The surface covered by this binder runs from the strand residues at one edge of its target, across an aromatic centre, to a set of nonpolar loops and basic side chains. The target is an ABC transporter ATP-binding protein from Bacteroidales, and the binder is a helical minibinder of 80 residues.

Target sequence: MLHINNACIAFGTEVLFSGFEMKLEKGETACIVGQSGCGKTSLLNAVMGFVPLYEGTIKVGGTLLDKSTIDLVRRQIAWIPQELALPFEWVKEMVSLPFELKVNRSVPFSEERLFMCFDELGLEHELYFKRVNEVSGGQRQRIMLAVAALLNKPLIVIDEPTSALDTGSTDKVLAFFRRQAEKGAAVLAVSHDKDFASGCHYLIEL

Starting binder: GREKLNRLIPKIWFANMLAQDILYDINDPNDSPELKKAKRELKDIEDKLFDAAGDEKKMAKYHKQQLAKIAEINELARQQ

Co-folded model of the target and the binder:
């Protein structure tokens, strides 16, 4: 599902990392671990085509990522960044936008299915009715993880999914990842939390 | 570098979602000539953004152009 070969990310003369390789297949979960600032977020953004590689290649679903295929690659991915500074006032608006996109019009939105995912992720249903600025960054991220699951994308990519969570909530996120993998998704996270990462099928150091 | 990139990412995420929705129908035969041209220009901006590897100034420039082009396209579509 995801193949990264000899990847290098650099900005000017600063090389964040080089020679990075990994494979992740459908039904598998992986977590890339590393210290803050080592390039984990930049690697996820490279998978999405927002940060082009200096060297190496990325394939998603067998499609080589380049400017001629970037739309085909992105359609296969549900991406959840660490920080969601969106121009929405209400959580309901933030949640509904992905389902309003033409590429996703075959996947109907259901509040019932969303709230089942909320239960699995330890989220109270009332968060759906709140303003975006009334929920924490970690709550917003888990809300969007629920949305990603409902979109049925073959690859889920998430940046720091357990930041500021207690152990009980972290375990729920791991169980949720496992359930998405059992449904045939590939799940890729980045984190500095090695205990969380050890709960995935693969722990990969960056 | 990395701090500037981290500030760009949420804006790029949102802009990319809007661009994907617009470009889903890039070759819609019902679009006016002006709308067809604007959609192709948006695709050109995205190609430039992809080619801006390692250049934060170019990424920021093309991101701003992307948002402006999306606004133009939405206005043109409303006038149809």
């Amino acid at each position: 599902m995801l193949h990264i070969n000899n990847a290098c990310i650099a900005f000017g003369t600063e090389v964040l990392f080089s020679g990075f390789e990994m494979k992740l297949e459908k039904g598998e979960t992986a977590c890339i671990v590393g210290q803050s600032g080592c390039g984990k977020t930049s690697l996820l953004n490279a998978v999405m085509g927002f940060v082009p590689l200096y060297e190496g290649t990325i394939k998603v679903g067998g499609t080589l990522l380049d400017k001629s295929t970037i739309d085909l690659v992105r359609r296969q991915i549900a991406w959840i960044p660490q920080e969601l500074a969106l121009p929405f006032e209400w959580v309901k608006e933030m949640v509904s936008l992905p389902f309003e996109l033409k590429v996703n019009r075959s996947v109907p939105f259901s509040e019932e299915r969303l709230f089942m995912c909320f239960d699995e992720l330890g989220l109270e249903h009332e968060l759906y009715f709140k303003r975006v600025n009334e929920v924490s960054g970690g709550q917003r991220q888990r809300i969007m993880l629920a949305v990603a699951a409902l979109l049925n994308k073959p690859l889920i990519v998430i940046d720091e999914p357990t930041s500021a969570l207690d152990t009980g909530s972290t375990d729920k996120v791991l169980a949720f990842f496992r359930r998405q993998a059992e449904k045939g998704a590939a799940v890729l996270a980045v984190s500095h939390d090695k205990d969380f990462a050890s709960g995935c099928h693969y722990l990969i150091e960056l | 570098g990395r701090e500037k990139l981290n500030r760009l990412i949420p804006k790029i995420w949102f802009a990319n979602m809007l661009a994907q929705d617009i470009l889903y129908d890039i070759n819609d035969p019902n679009d006016s000539p002006e709308l067809k041209k604007a959609k192709r220009e948006l695709k050109d901006i995205e190609d430039k953004l992809f080619d801006a590897a390692g250049d934060e100034k170019k990424m920021a420039k093309y991101h701003k152009q992307q948002l402006a082009k999306i606004a133009e396209i939405n206005e043109l579509a409303r006038q149809q």

The binder's first helix supplies most of the interface, passing target F11, F50 and W79 on its way to target L101 and K102. Its second helix lies against target K67 and I70. All structures and binding outcomes here are computed predictions, with no measurements behind them. Each step is compared with the reference, the best design up to that point. Residues belong to the binder unless marked as the target's.

## Step 1: I9N/F14M/D21T

All three positions lie in the first helix. I9 rests on target N45, F14 on target L86, P87, F88 and L97, and D21 on target L101 and K102, with a hydrogen bond to the latter's backbone. Grafting I9N/F14M/D21T onto the starting design loosens its predicted grip on the target.

The variant cannot be placed reliably, so its contacts are unknown. Lost nonpolar surface or the missing carboxylate could be responsible. The starting design remains the reference.

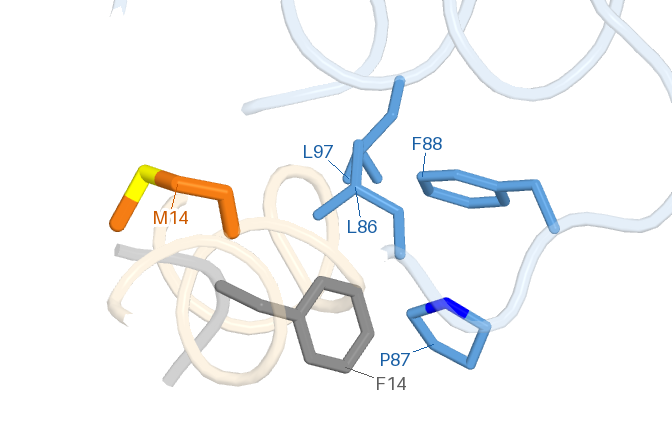
F14M beside target L86, P87, F88 and L97, with the variant laid onto the earlier pose, the old side chain gray, the new one orange and target residues blue. In every panel, a dashed line is a polar contact in that particular model; the discussion ignores those that don't recur across predictions.

## Step 2: I12V

I12, in the first helix, sits against target F50. The verdict on I12V is greatly improved predicted binding, and the variant becomes the reference.

Valine, one carbon smaller, only grazes that residue. Elsewhere, Q20 reaches target V103 and L49 meets target F50 and P52, while D51 loses its salt bridge to target K67. The smaller side chain may let its neighbours settle more closely, since its own contact does not explain the gain.

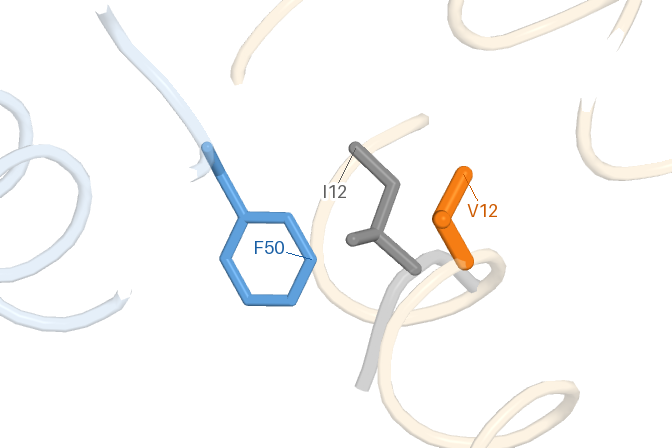
I12V beside target F50.

## Step 3: L5F/M17R/H63E

In the first helix, L5 touches target F11, and M17 now only brushes target L97 and L101. H63, in the third helix, lies against target F50 and hydrogen-bonds to its backbone. The sequence containing L5F/M17R/H63E is predicted to bind far more loosely and is set aside.

The binder shifts, taking F5 to target V51. R17 still barely reaches the two leucines, and E63 has no stable partner. A charge beside nonpolar residues and a lost hydrogen bond are both plausible costs, though their effects cannot be separated.

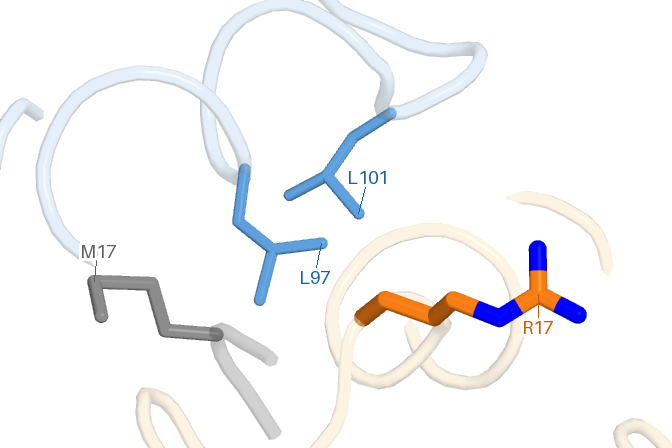
M17R near target L97 and L101, with the old binder laid onto the new pose.

## Step 4: M17I/D21M

M17 skims target L97 and L101, while D21, a turn further along, contacts target L101 and bonds to the backbone of target K102. Grafting M17I/D21M onto the reference greatly loosens its modelled grip, so neither replacement is kept.

In an altered pose, I17 meets target W79 and M21 hardly touches target L101. Methionine is a poor substitute for a carboxylate as a hydrogen-bond acceptor, which may release this end of the helix. The branched residue at 17 could also contribute.

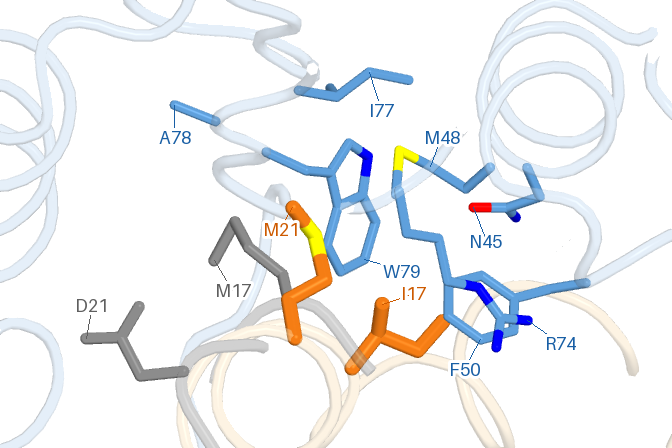
D21M and M17I near target M48, F50, R74 and W79, with the old binder laid onto the new pose.

## Step 5: R2L/W13V

R2, at the start of the first helix, lies along target F11 and L16 and hydrogen-bonds to the backbone of target G37. W13, in mid-helix, spans target F50 and W79. The computed verdict on R2L/W13V is sharply reduced binding, and the reference stands.

L2 retains only target F11. V13 still touches both aromatic partners, but offers far less surface than an indole ring. Thinner packing at the centre may explain the loss, perhaps together with the change at position 2.

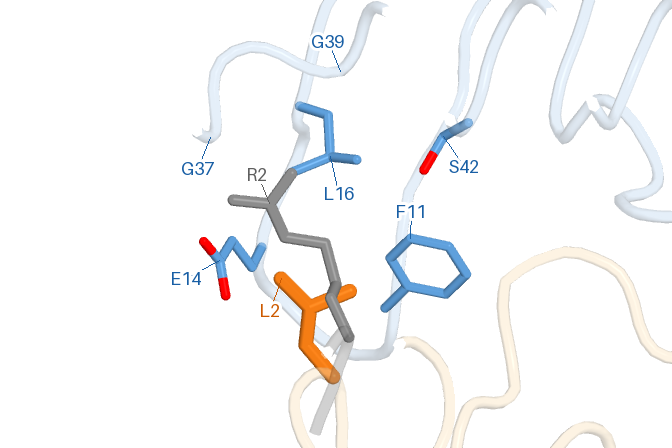
R2L among target F11, E14, L16 and G37.

## Step 6: L49I

L49, in the second helix, leans on target F50 and P52. The sequence containing L49I is expected to bind about as tightly as the reference, which keeps its leucine.

Isoleucine makes only glancing contact with both residues, and the salt bridge from D51 to target K67 returns. Either these changes offset each other or close packing here matters little.

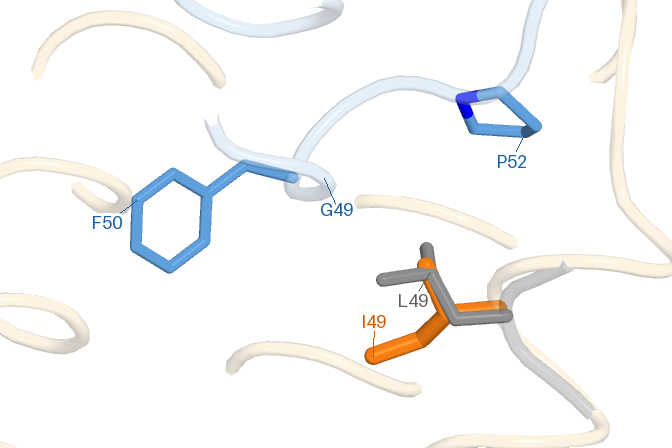
L49I beside target G49, F50 and P52.

## Step 7: R2V/L5N/D21Y

R2 and L5 share target F11, with R2 also reaching target L16 and G37. At the far end of the helix, D21 holds target L101 and K102. Grafting R2V/L5N/D21Y onto the reference makes its predicted grip much looser, and the variant is dropped.

V2 and N5 find no lasting contacts. The binder moves, Y21 lies against target F50 and hydrogen-bonds to target R74, and W13 leaves target W79. Altering both ends of the helix probably unseats its middle as well.

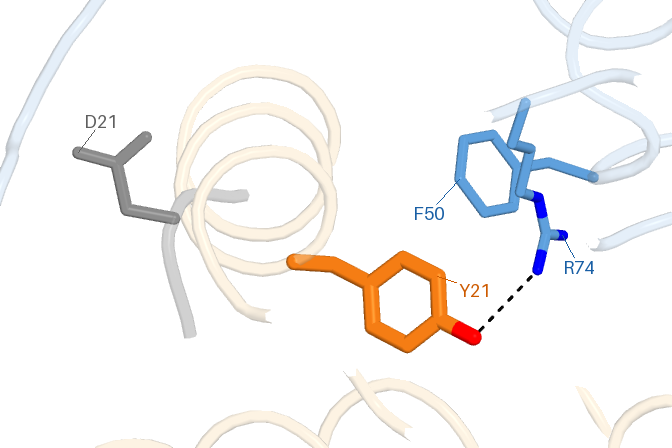
D21Y near target F50 and R74, with the old binder laid onto the new pose.

## Step 8: I9F/F50I/E56V

Each helix receives one replacement. I9 touches target N45, F50 and W79, the binder's own F50 covers target D66, K67 and I70, and E56 meets target F11. The verdict on I9F/F50I/E56V is improved predicted binding, and all three pass into the new reference.

F9 exchanges target W79 for target V51, I50 retains target K67 and I70, and V56 has no consistent partner. The pose changes, bringing P10 onto target W79, F14 onto target L97 and M17 onto target L101. This added nonpolar packing may outweigh the loss of the R2 hydrogen bond and the L5 contact, but no single replacement can be credited from this step.

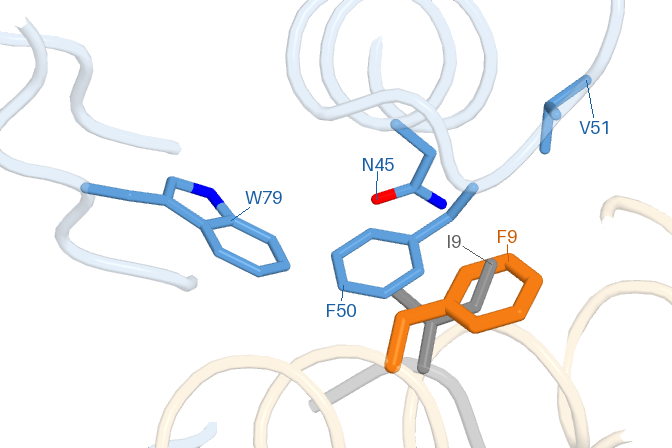
I9F among target N45, F50, V51 and W79.

## Step 9: F9I

F9 lies against target N45, F50 and V51. The sequence containing F9I, which restores the starting residue, binds far more loosely in the prediction. The reference keeps F9.

I9 returns to target W79 and the binder shifts. R2 and L5 recover their contacts with target G37 and F11, while F14 loses target L97 and M17 loses target L101. In this background, the ring appears to support the pose that packs those more distant residues.

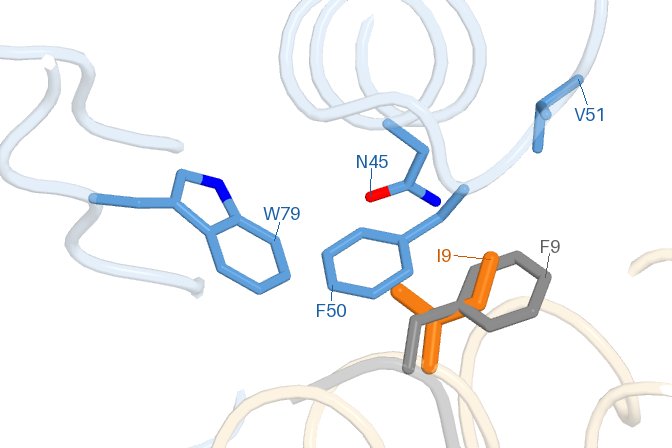
F9I among target N45, F50, V51 and W79.

## Step 10: D51E

D51, in the second helix, forms a salt bridge with target K67. Grafting D51E onto the reference loosens its computed grip, so aspartate stays.

E51 preserves the bridge and adds packing against the lysine, so the contacts do not explain the loss. The longer, more flexible side chain may cost more to hold in place.

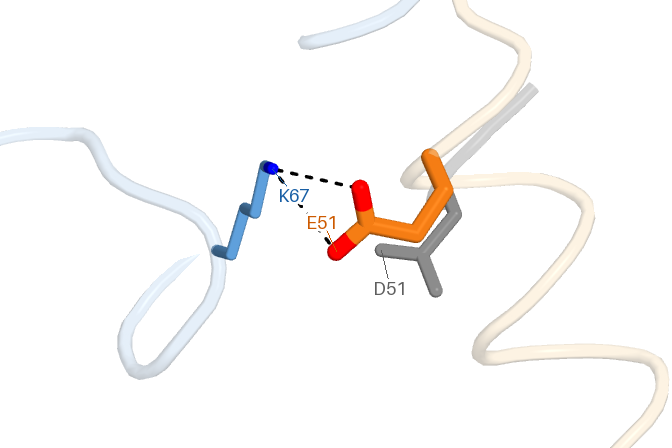
D51E beside target K67.

## Step 11: N6D

N6, early in the first helix, lightly touches target T41. The predicted verdict on N6D is essentially unchanged binding, and asparagine is retained.

D6 has a similar shape and only brushes target T41 and N45. The position seems loosely enough engaged to tolerate a charge.

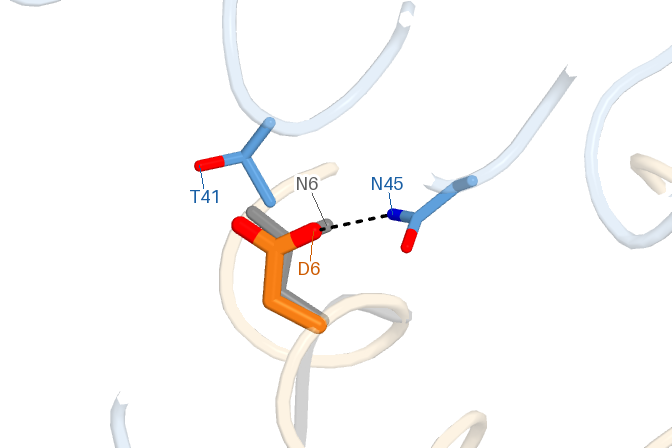
N6D near target T41 and N45.

## Step 12: F9I/F14V/I50F

F9 contacts target N45, F50 and V51, F14 covers target L86, P87, F88 and L97, and I50 meets target K67 and I70. The sequence containing F9I/F14V/I50F is modelled to bind with about the same tightness, leaving the reference in place.

In a shifted pose, I9 keeps target N45 and F50, and V14 keeps only target P87, which L18 now also touches. Binder F50 spreads across target L65, D66, K67 and I70. Because F9I alone is so costly, the other two replacements together appear to compensate, possibly through this broader contact on the second helix.

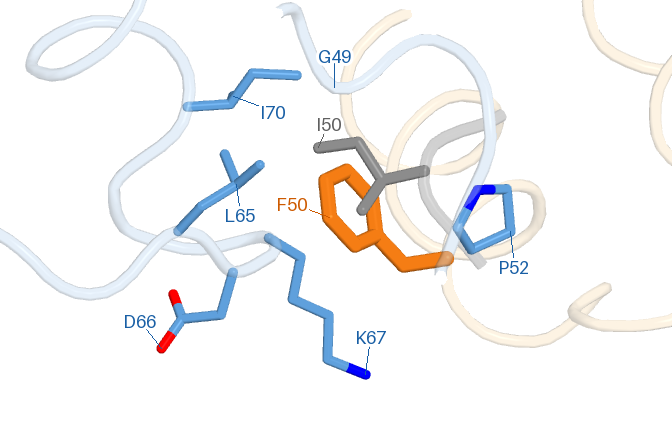
I50F near target L65, D66, K67 and I70, with the old binder laid onto the new pose.

## Step 13: R2K

In the current reference, R2 merely grazes target S42. Grafting R2K onto it leaves the predicted grip about the same, and arginine remains.

K2 makes no persistent contact. The replacement preserves the charge, and in this pose there is probably little to lose.

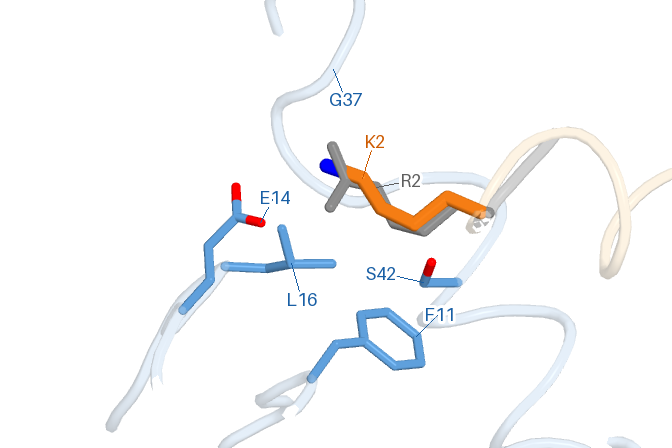
R2K near target F11, E14, L16, G37 and S42.

## Step 14: P10F/D21I

P10, in the first helix, fits against target W79 and P81. D21 touches target L101 and holds target K102 through hydrogen bonds and a salt bridge. The verdict on P10F/D21I is greatly reduced predicted binding, and the pair is discarded.

No dependable pose emerges. Phenylalanine may crowd the space that proline occupies, and isoleucine cannot pair with the lysine, but either explanation is an inference.

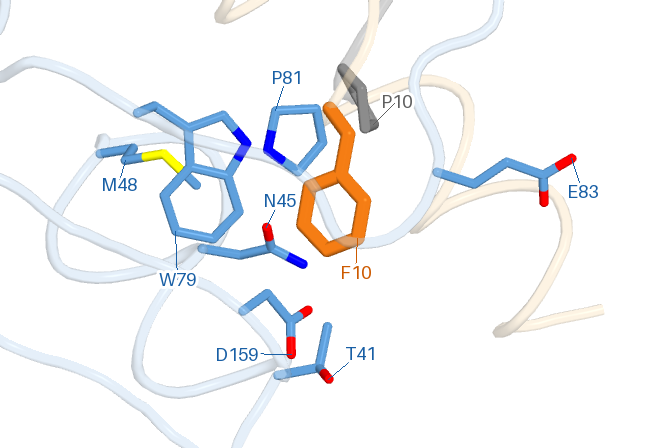
P10F among target N45, M48, W79 and P81.

## Step 15: F14Y

F14 occupies the nonpolar patch of target L86, P87, F88 and L97. The sequence containing F14Y is predicted to bind with roughly unchanged tightness, so phenylalanine is kept.

Y14 touches the same residues. The ring presumably does the packing, with the hydroxyl accommodated at no clear cost or benefit.

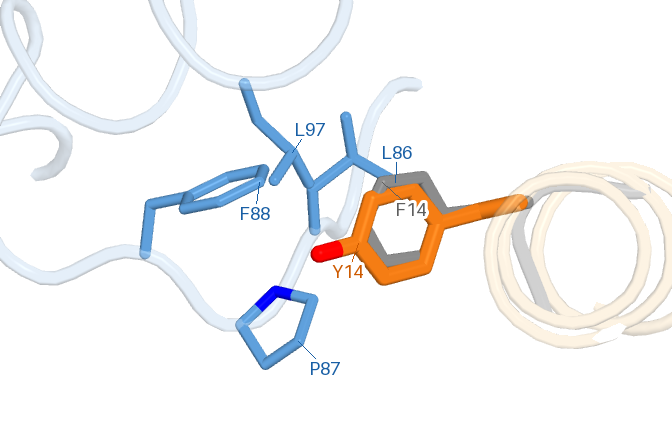
F14Y against target L86, P87, F88 and L97.

## Step 16: F9I/Y24D

F9 rests on target N45, F50 and V51. Y24, late in the first helix, lies over target K102 and V103 and hydrogen-bonds to target R105. Grafting F9I/Y24D onto the reference improves its predicted grip, and both replacements are adopted.

I9 contacts target N45, F50 and W79, and D24 forms a salt bridge with target R75. R2 regains its bond to target G37, and L5 returns to target F11. This variant differs from that of step 9 only by Y24D, so aspartate earns the credit in this background, probably by complementing the target's basic side chains.

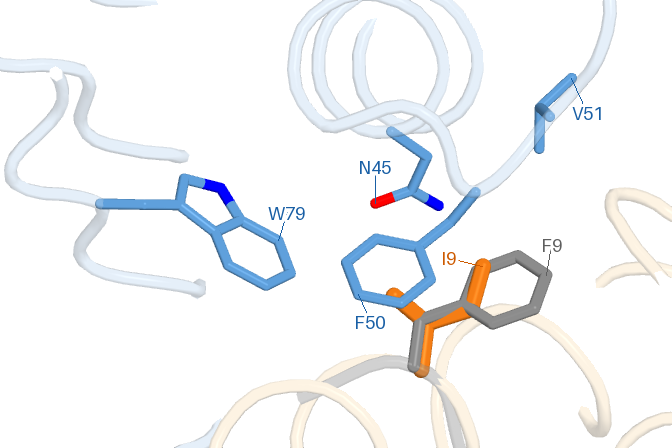
F9I beside target N45, F50, V51 and W79.

## What the surface favors

The design from step 16 is the best overall, with far better predicted binding than the start. It carries I12V/Y24D/F50I/E56V.

Final binder: GREKLNRLIPKVWFANMLAQDILDDINDPNDSPELKKAKRELKDIEDKLIDAAGDVKKMAKYHKQQLAKIAEINELARQQ

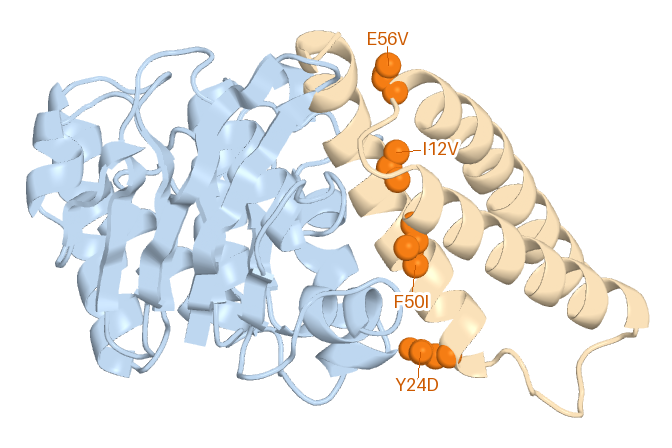
The whole final complex, with the target pale blue, the binder pale orange and side chains that differ from the start as orange spheres.

The predictions favor a first helix with a nonpolar middle. I9, V12 and W13 gather around target F50 and W79, with P10 against target P81. Valine is strongly preferred to isoleucine at 12, whereas the choice between isoleucine and phenylalanine at 9 depends on the rest of the sequence. F14, M17 and L18 cover the patch around target P87, L97 and L101, where tyrosine serves about equally well at 14.

Acidic residues are favored at the end of that helix, with D21 and D25 facing target K102 and D24 facing target R75. At its beginning, R2 and L5 cover target F11, although these contacts vary with the pose. The second helix is best served by a nonpolar residue at 50 and by aspartate, in preference to glutamate, at 51 beside target K67.

The most consistent warning is against removing D21, since every variant lacking it has weaker predicted binding, though each also carries other replacements. With the same reservation, the predictions disfavor a bulky residue at 10, a small one at 13 and a positive charge at 17.